The target is an ArnR1-like winged helix-turn-helix domain-containing protein from a Nitrososphaeraceae archaeon: MPQRDRHDIIKDILEIVFDAKPLHRNQMNQTRVGYEANLTHPQTVRYLRLLVDLQLLILTDFKPFAYYEITRKGRRCLQLFGELEDDLRPS

The starting binder is a nanobody, numbered sequentially rather than by an antibody scheme: QVQLVESGGGLVQAGDSLRLSCAASGRTDDAYIMGWFRQALGKEREFVAVIMYFGDNTYYTDSVKGRFTISRDNAKNTVYLQMNSLKPEDTAVYYCARPKNETYVILSKPSDYDYWGQGTQVTVSS

The predicted pose of the binder on its target:
């Protein structure tokens, strides 16, 4: 299937925000997340709102910029995705 | 219940260093955002620095950048503020604080923080 399901998109966003710490720390704004997650603008708005409402992300505001940060709950969610993938891996 | 206790304040001379500690007790495993604020006599409480749980994300007010460093030791449930090159204008009561888990936090805004310590006095003589 060429299209990711909802859980794949959530996992990708959580990974992008969790790994975002190089020279441009604190620059996971809406536009950058959408670009890196390969989402349309409407999808980006919809998924980021969902993840904040679920408390997997938090939107932090420090003038003049606002950025997304992964929460402890969001990191736990990302770990659970990884455990599920491992459990489904043929051995 | 979250309790925050600051320590490490004192009287020092300009140019000296101090390290403040903020020890958290109670249910602290959810302490995601931890900030330092200060209040000089006759002034409103102002933002100094904040650190996110995942270590690398720190923010500072402009007047302390390059002089103050916030850090945390999650194993000890403790946040530190290393204050170097202290100036008389740094004289204040220093408070640590955390928000009560919001979906949106203005990191520099005191009213977005719900849990506060009792404060520790820092006095820098000229």
């Amino acid at each position: 299937m060429p299209q990711r399901d909802r859980h794949d998109i959530i996992k990708d966003i959580l990974e992008i925000v969790f790994d975002a710490k190089p020279l441009h720390r604190n620059q996971m704004n809406q536009t950058r997340v959408g670009y890196e997650a390969n989402l349309t603008h409407p999808q980006t708005v919809r998924y980021l709102r969902l993840l904040v409402d679920l408390q997997l992300l938090i939107l932090t505001d420090f003038k003049p910029f606002a950025y997304y940060e992964i929460t402890r709950k969001g990191r736990r969610c990302l770990q659970l995705f990884g455990e599920l993938e491992d459990d489904l891996r043929p051995s | 219940q979250v309790q925050l206790v600051e320590s490490g304040g004192g009287l020092v001379q300009a140019g000296d260093s101090l390290r403040l500690s903020c020890a958290a007790s109670g249910r602290t495993d959810d302490a995601y955002i931890m900030g330092w604020f200060r209040q000089a006599l006759g002034k409103e409480r102002e933002f100094v620095a904040v650190i996110m749980y995942f270590g690398d994300n720190t923010y500072y007010t402009d007047s302390v950048k390059g002089r103050f460093t916030i850090s945390r030791d999650n194993a000890k449930n403790t946040v530190y503020l290393q204050m170097n090159s202290l100036k008389p204008e740094d004289t204040a009561v220093y408070y640590c604080a955390r928000p009560k888990n919001e979906t949106y936090v203005i990191l520099s805004k005191p009213s977005d923080y719900d849990y506060w310590g009792q404060g520790t006095q820092v006095t820098v003589s000229s």

The site centres on the target strand from Ile58 to Phe62, which pairs with the binder's CDR3 through backbone hydrogen bonds. CDR2 lies against target Glu69, and CDR1 reaches target Arg72. Every structure and binding effect here is computed, not measured.

## Trial 1: positions 32 and 104

Problem: Binder Tyr32 lies against target Ile70 through Arg72, while binder Tyr104 touches target Leu59 and hydrogen-bonds to Asp61. Do p.Tyr32Arg and p.Tyr104Leu reduce predicted binding?

Solution: Yes, they reduce it, and no reliable pose emerges. Arginine may repel target Arg72, and leucine cannot make tyrosine's hydrogen bond; either could matter.

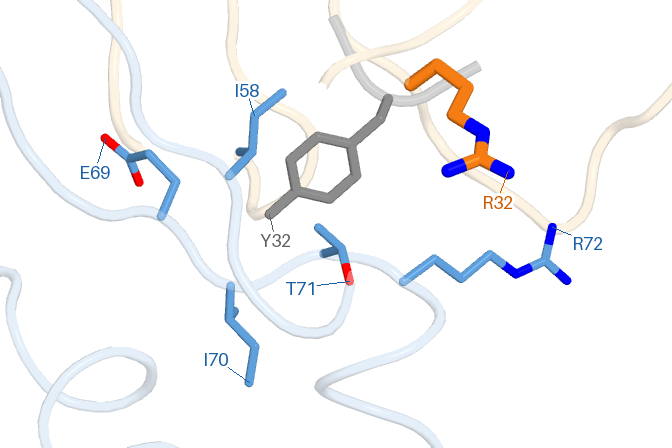
The p.Tyr32Arg replacement is overlaid on the earlier pose, old side chain gray and new orange, with target residues including Ile70 and Arg72 blue. Only one of the repeated predictions is pictured each time, with dashes for its possible hydrogen bonds; the text goes by what most predictions agree on, which may be fewer bonds.

## Trial 2: positions 29 and 102

Problem: Binder Asp29 forms a salt bridge with target Arg72, and binder Glu102 grazes target Ile58. Would p.Asp29Ser with p.Glu102Gly hurt binding?

Solution: No, they are predicted to help, and this becomes the working design. Ser29 makes no lasting contact, and Gly102 still grazes target Ile58. Binder Val105 gains packing against target Thr60, though binder Tyr59 loses its hydrogen bond to target Glu69. Glycine may let CDR3 settle against the strand.

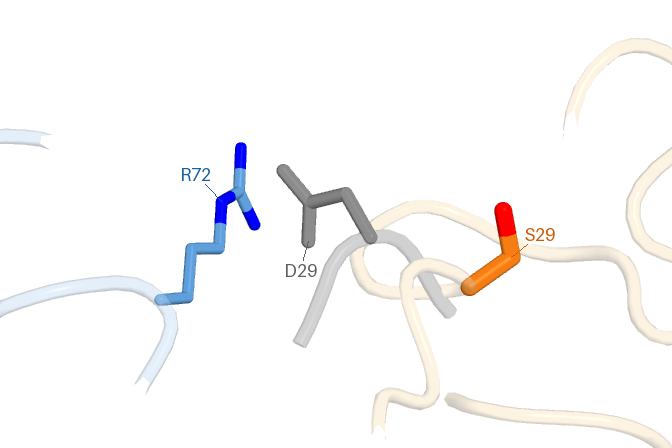
Binder p.Asp29Ser appears beside target Arg72.

## Trial 3: positions 54 and 105

Problem: Binder Phe54 touches target Phe18, and binder Val105 pairs with the target strand, contacting Ile58 and Thr60. True or false: p.Phe54Trp with p.Val105Gln weakens predicted binding.

Solution: True, greatly, and the pose is uncertain. Tryptophan may be too bulky, or polar glutamine may suit the strand less than valine does.

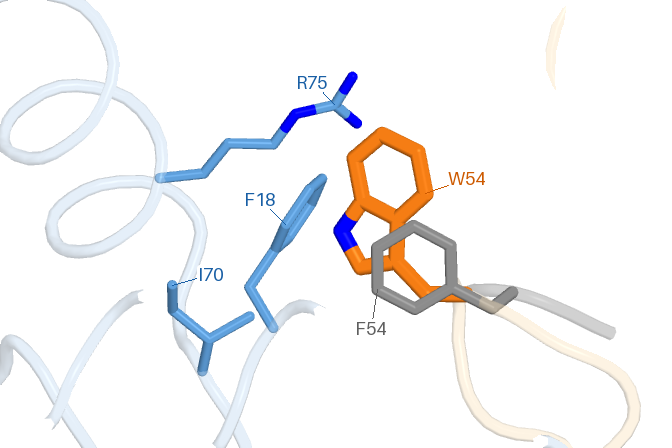
An overlay shows p.Phe54Trp near target Phe18, Ile70 and Arg75.

## Trial 4: position 32

Problem: Binder Tyr32 now rests against target Thr71 and Arg72. With p.Tyr32Ser, would the modelled complex be more or less stable?

Solution: More stable, so it is kept. Ser32 has no steady contact, but binder Phe54 gains one with target Ile70. Removing the ring perhaps makes room for CDR2.

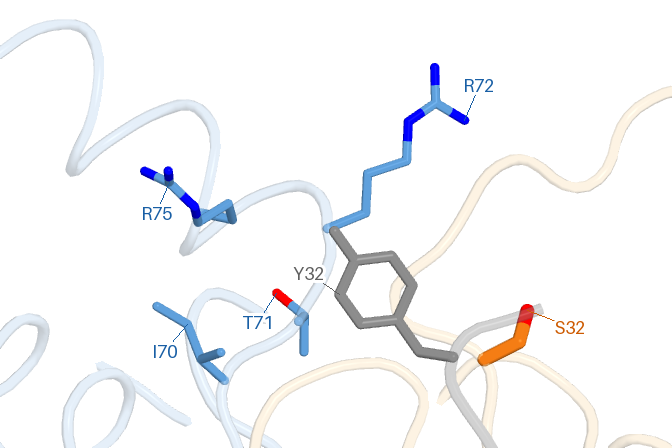
Binder p.Tyr32Ser appears with target Ile70, Thr71, Arg72 and Arg75.

## Trial 5: positions 53 and 54

Problem: Binder Tyr53 has no steady contact, while Phe54 touches target Phe18, Ile70, Thr71, Arg72 and Arg75. Is predicted binding better, worse or the same with p.Tyr53Met and p.Phe54Leu?

Solution: Better, and both carry forward. Met53 also lacks steady contact, Leu54 retains target Ile70 through Arg72, and binder Asn57 gains a hydrogen bond to target Asn26's backbone. A smaller hydrophobic side chain may seat the loop better.

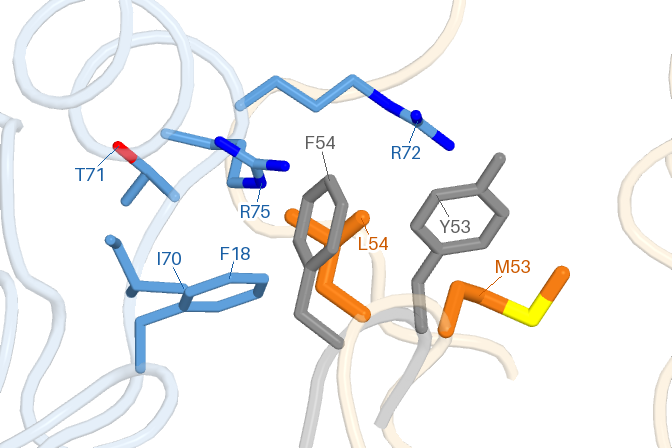
Binder p.Tyr53Met and p.Phe54Leu appear with target Phe18 and Ile70 through Arg72.

## Trial 6: positions 107 and 108

Problem: Binder Leu107 and Ser108 both touch target Phe62; the leucine also contacts target Thr60 and pairs with Asp61's backbone. Do p.Leu107Ile and p.Ser108Gly reduce predicted binding?

Solution: Yes, sharply, leaving no dependable pose. Isoleucine's earlier branch may spoil the fit, and glycine may loosen the loop.

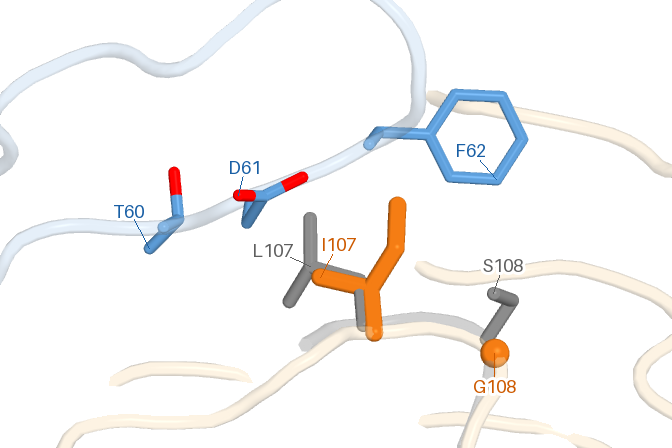
An overlay shows p.Leu107Ile and p.Ser108Gly against target Thr60 through Phe62.

## Trial 7: position 56

Problem: Binder Asp56 only brushes target Arg25. Would p.Asp56Tyr hurt binding?

Solution: Yes, it is predicted to hurt badly. Tyr56 finds no steady partner. Binder Met53 meets target Thr71, and binder Leu54 trades target Ile70 and Arg72 for Phe18. That shift in CDR2 packing may be the cost.

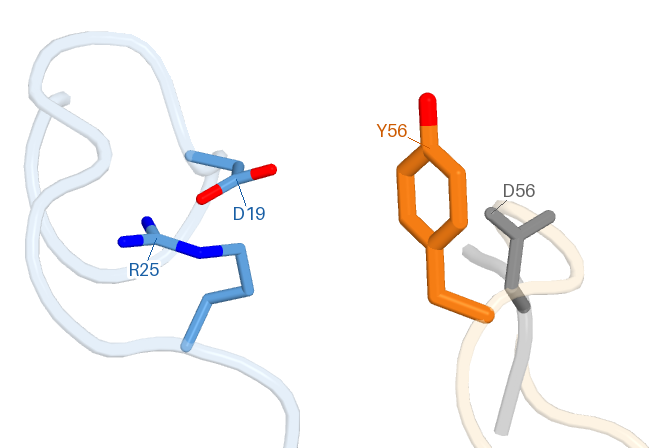
Binder p.Asp56Tyr appears with target Asp19 and Arg25.

## Trial 8: position 106

Problem: Binder Ile106 rests against target Asp61. True or false: with p.Ile106Leu, predicted binding falls below the working design's.

Solution: True, far below, and the binder cannot be placed reliably. Because these residues are isomers, shape is the likely cause: isoleucine's beta branch favors an extended strand.

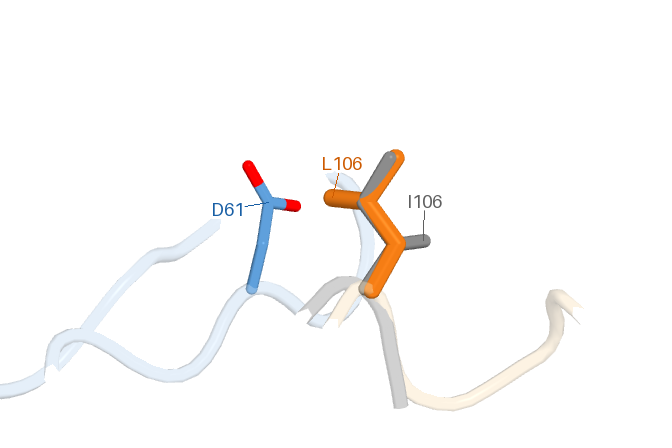
An overlay shows p.Ile106Leu beside target Asp61.

## Trial 9: positions 56 and 111

Problem: Binder Asp56 brushes target Arg25, and binder Ser111 has no steady contact. With p.Asp56Tyr and p.Ser111Gly, would the modelled complex be more or less stable?

Solution: Much less stable. Gly111 stays unengaged, Tyr56 meets target Pro22, binder Met53 meets target Thr71, and binder Asp30 forms a salt bridge with target Arg72. Binder Leu54 again loses target Ile70 and Arg72, which may outweigh those gains.

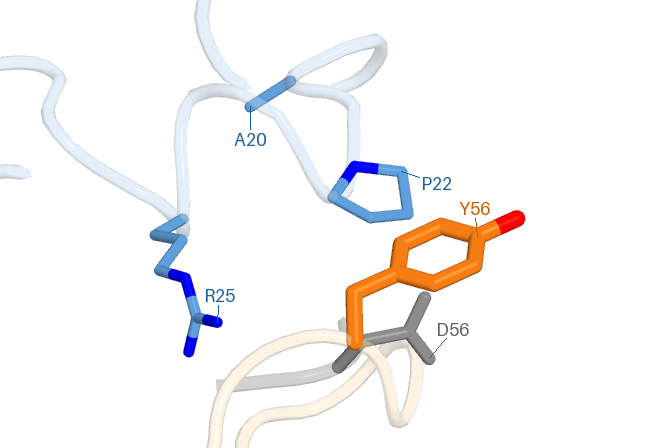
Binder p.Asp56Tyr appears with target Ala20, Pro22 and Arg25.

## Trial 10: positions 29 and 98

Problem: Binder Ser29 grazes target Arg72, and binder Arg98 has no steady contact. Is predicted binding better, worse or the same with p.Ser29Ile and p.Arg98Lys?

Solution: Far worse. Neither new residue engages the target, so the effect is probably indirect. Despite new contacts elsewhere, binder Leu54 slips from target Arg72 to Arg75, and binder Asn57 loses its hydrogen bonds to target Asn26 and Glu69.

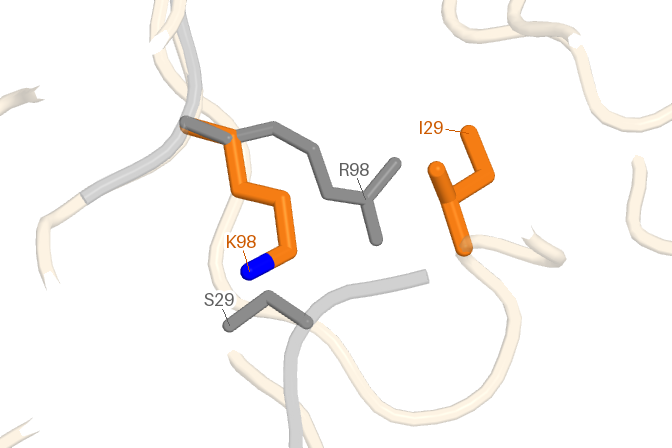
An overlay shows p.Ser29Ile and p.Arg98Lys, with no target residue close enough to draw.

## Trial 11: positions 52 and 107

Problem: Binder Met52 touches target Glu69, and binder Leu107 holds target Thr60 through Phe62. Do p.Met52Leu and p.Leu107Tyr reduce predicted binding?

Solution: Yes, greatly, and the pose changes. Leu52 contacts target Ile58, while Tyr107 loses the backbone pairing and merely skims target Asp61 and Phe62. Its ring may not fit leucine's space.

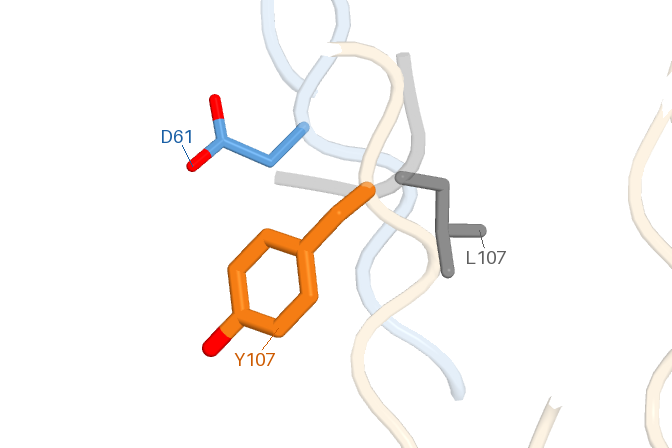
An overlay shows p.Leu107Tyr near target Asp61.

## Trial 12: positions 54 and 104

Problem: Binder Leu54 covers target Ile70 through Arg72, and binder Tyr104 engages target Leu59 and Asp61. Would p.Leu54Ile with p.Tyr104Thr hurt binding?

Solution: Yes, the predicted harm is large, with no trustworthy pose. Threonine probably lacks tyrosine's reach, though isoleucine's shape may also contribute.

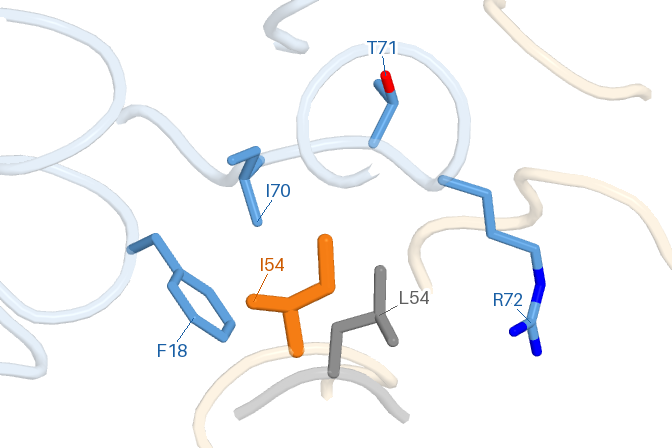
An overlay shows p.Leu54Ile near target Phe18 and Ile70 through Arg72.

## Trial 13: positions 29 and 108

Problem: Binder Ser29 grazes target Arg72, and binder Ser108 touches target Phe62. True or false: p.Ser29Asp with p.Ser108Val weakens predicted binding.

Solution: True, severely, and the pose is unresolved. The starting design docks with Asp29, so valine crowding target Phe62 seems the likelier cause.

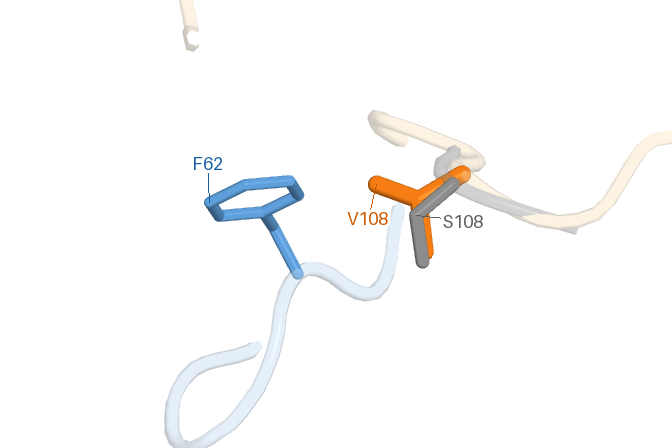
An overlay shows p.Ser108Val beside target Phe62.

## Trial 14: positions 59 and 102

Problem: Binder Tyr59 leans on target Phe62, and binder Gly102 skims target Gln55 and Ile58. With p.Tyr59Leu and p.Gly102Trp, would the modelled complex be more or less stable?

Solution: Far less stable, without a reliable pose. Leucine gives up aromatic packing, and tryptophan may crowd the approach to the strand.

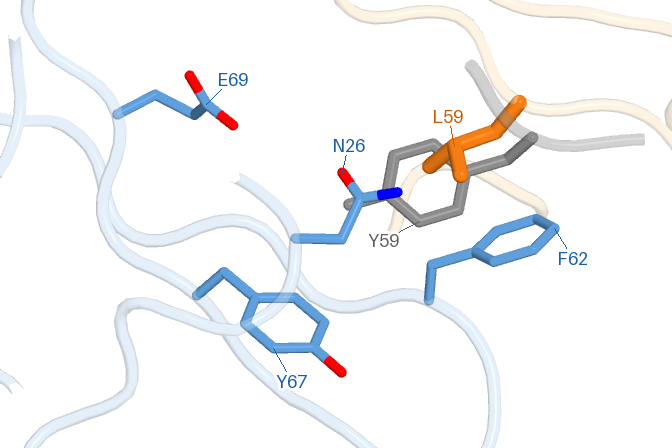
Binder p.Tyr59Leu appears with target Asn26, Phe62, Tyr67 and Glu69.

## Trial 15: positions 59 and 104

Problem: Binder Tyr59 touches target Phe62, and binder Tyr104 engages target Leu59 and Asp61. Is predicted binding better, worse or the same with p.Tyr59Arg and p.Tyr104Asn?

Solution: Much worse, and no convincing pose forms. Both rings give way to polar side chains, which probably cover these hydrophobic target residues poorly.

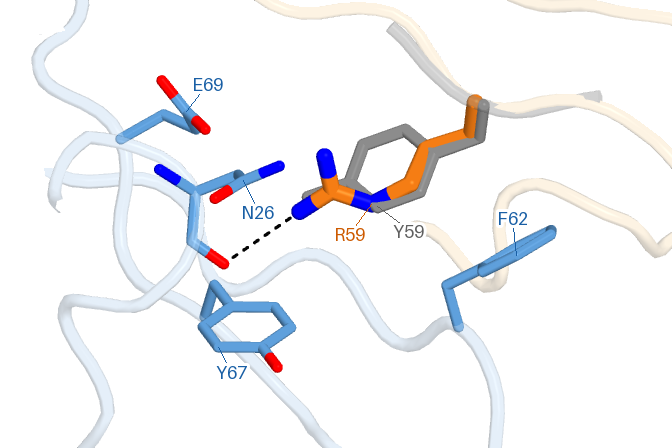
Binder p.Tyr59Arg appears with target Asn26, Phe62, Tyr67 and Glu69.

## Trial 16: position 103

Problem: Binder Thr103 touches target Val52 and pairs with target Leu59's backbone. Does p.Thr103Ala reduce predicted binding?

Solution: Yes, it does. Ala103 keeps the backbone bond but loses target Val52, suggesting that the side chain's packing matters too.

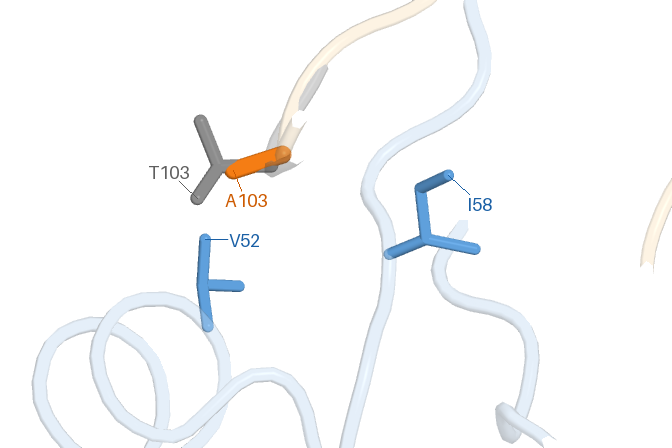
Binder p.Thr103Ala appears with target Val52 and Ile58.

## Trial 17: positions 59 and 103

Problem: Binder Tyr59 touches target Phe62, and binder Thr103 engages target Val52 and Leu59. Would p.Tyr59Leu with p.Thr103Ser hurt binding?

Solution: Yes, it is expected to hurt greatly, and the pose is uncertain. Losing a ring and a methyl group may weaken packing at both ends of the strand.

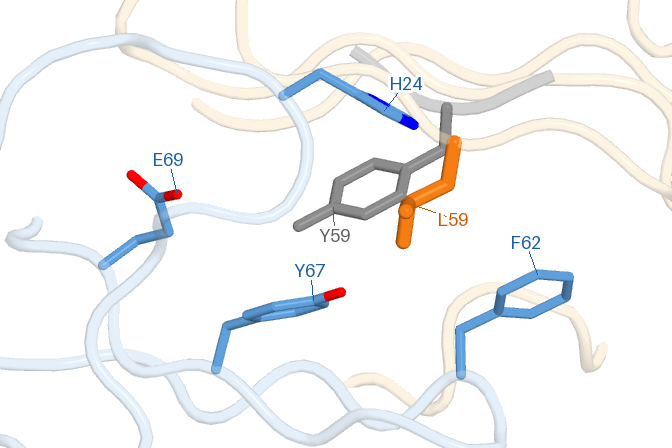
Binder p.Tyr59Leu appears with target His24, Phe62, Tyr67 and Glu69.

## Trial 18: positions 56 and 112

Problem: Binder Asp56 brushes target Arg25, and binder Asp112 has no steady contact. True or false: with p.Asp56Tyr and p.Asp112Phe, predicted binding falls below the working design's.

Solution: False; it improves, and both are kept. Tyr56 just grazes target Ala20, and Phe112 has no steady partner. Binder Leu54 retains target Ile70 and Arg72 this time. Since p.Asp56Tyr alone fares badly, p.Asp112Phe appears to change its effect, though the contacts do not explain how.

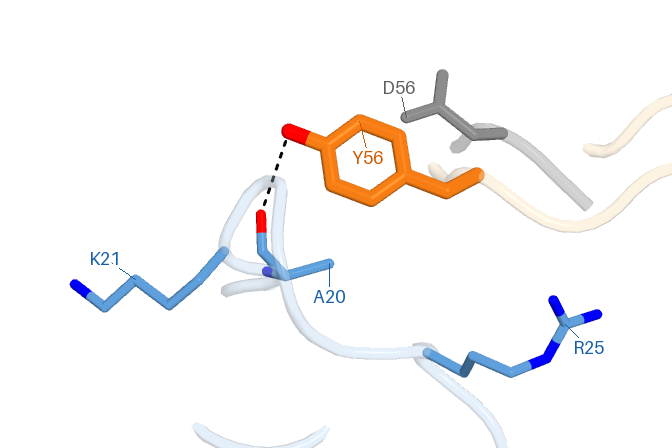
Binder p.Asp56Tyr appears with target Ala20, Lys21 and Arg25.

## What the target wants

The best design overall comes from trial 18: QVQLVESGGGLVQAGDSLRLSCAASGRTSDASIMGWFRQALGKEREFVAVIMMLGYNTYYTDSVKGRFTISRDNAKNTVYLQMNSLKPEDTAVYYCARPKNGTYVILSKPSFYDYWGQGTQVTVSS

It carries p.Asp29Ser, p.Tyr32Ser, p.Tyr53Met, p.Phe54Leu, p.Asp56Tyr, p.Glu102Gly and p.Asp112Phe. It is predicted to bind far better than the start, with moderate confidence in its interface.

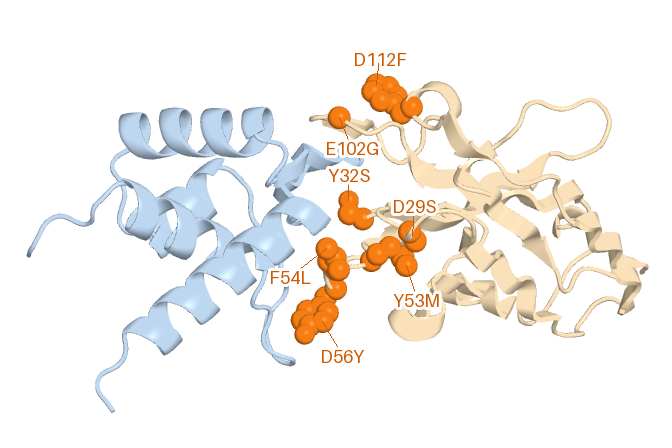
The final complex shows the target pale blue, the binder pale orange and the changed side chains as orange spheres.

The predictions favor a CDR3 that pairs with the backbone of target Leu59 and Asp61. On the binder, that means threonine at 103 to reach target Val52, tyrosine at 104 to pack and hydrogen-bond, and beta-branched hydrophobic residues at 105 and 106. Around target Phe62, they favor the binder's aromatic Phe47 and Tyr59, together with Leu107 and a small Ser108. Of these positions, only 103 and 106 are tested singly, and 47 is never varied.

In CDR2, the predictions favor Leu54 against target Ile70 through Arg72, and binder Asn57 hydrogen-bonded to target Asn26 and Glu69. Small residues suit binder positions 29, 32 and 102, and salt bridges to target Arg72 appear dispensable. The models disfavor reshaping the CDR3 strand, removing the rings at binder positions 59 and 104, and placing tyrosine at 56 without Phe112.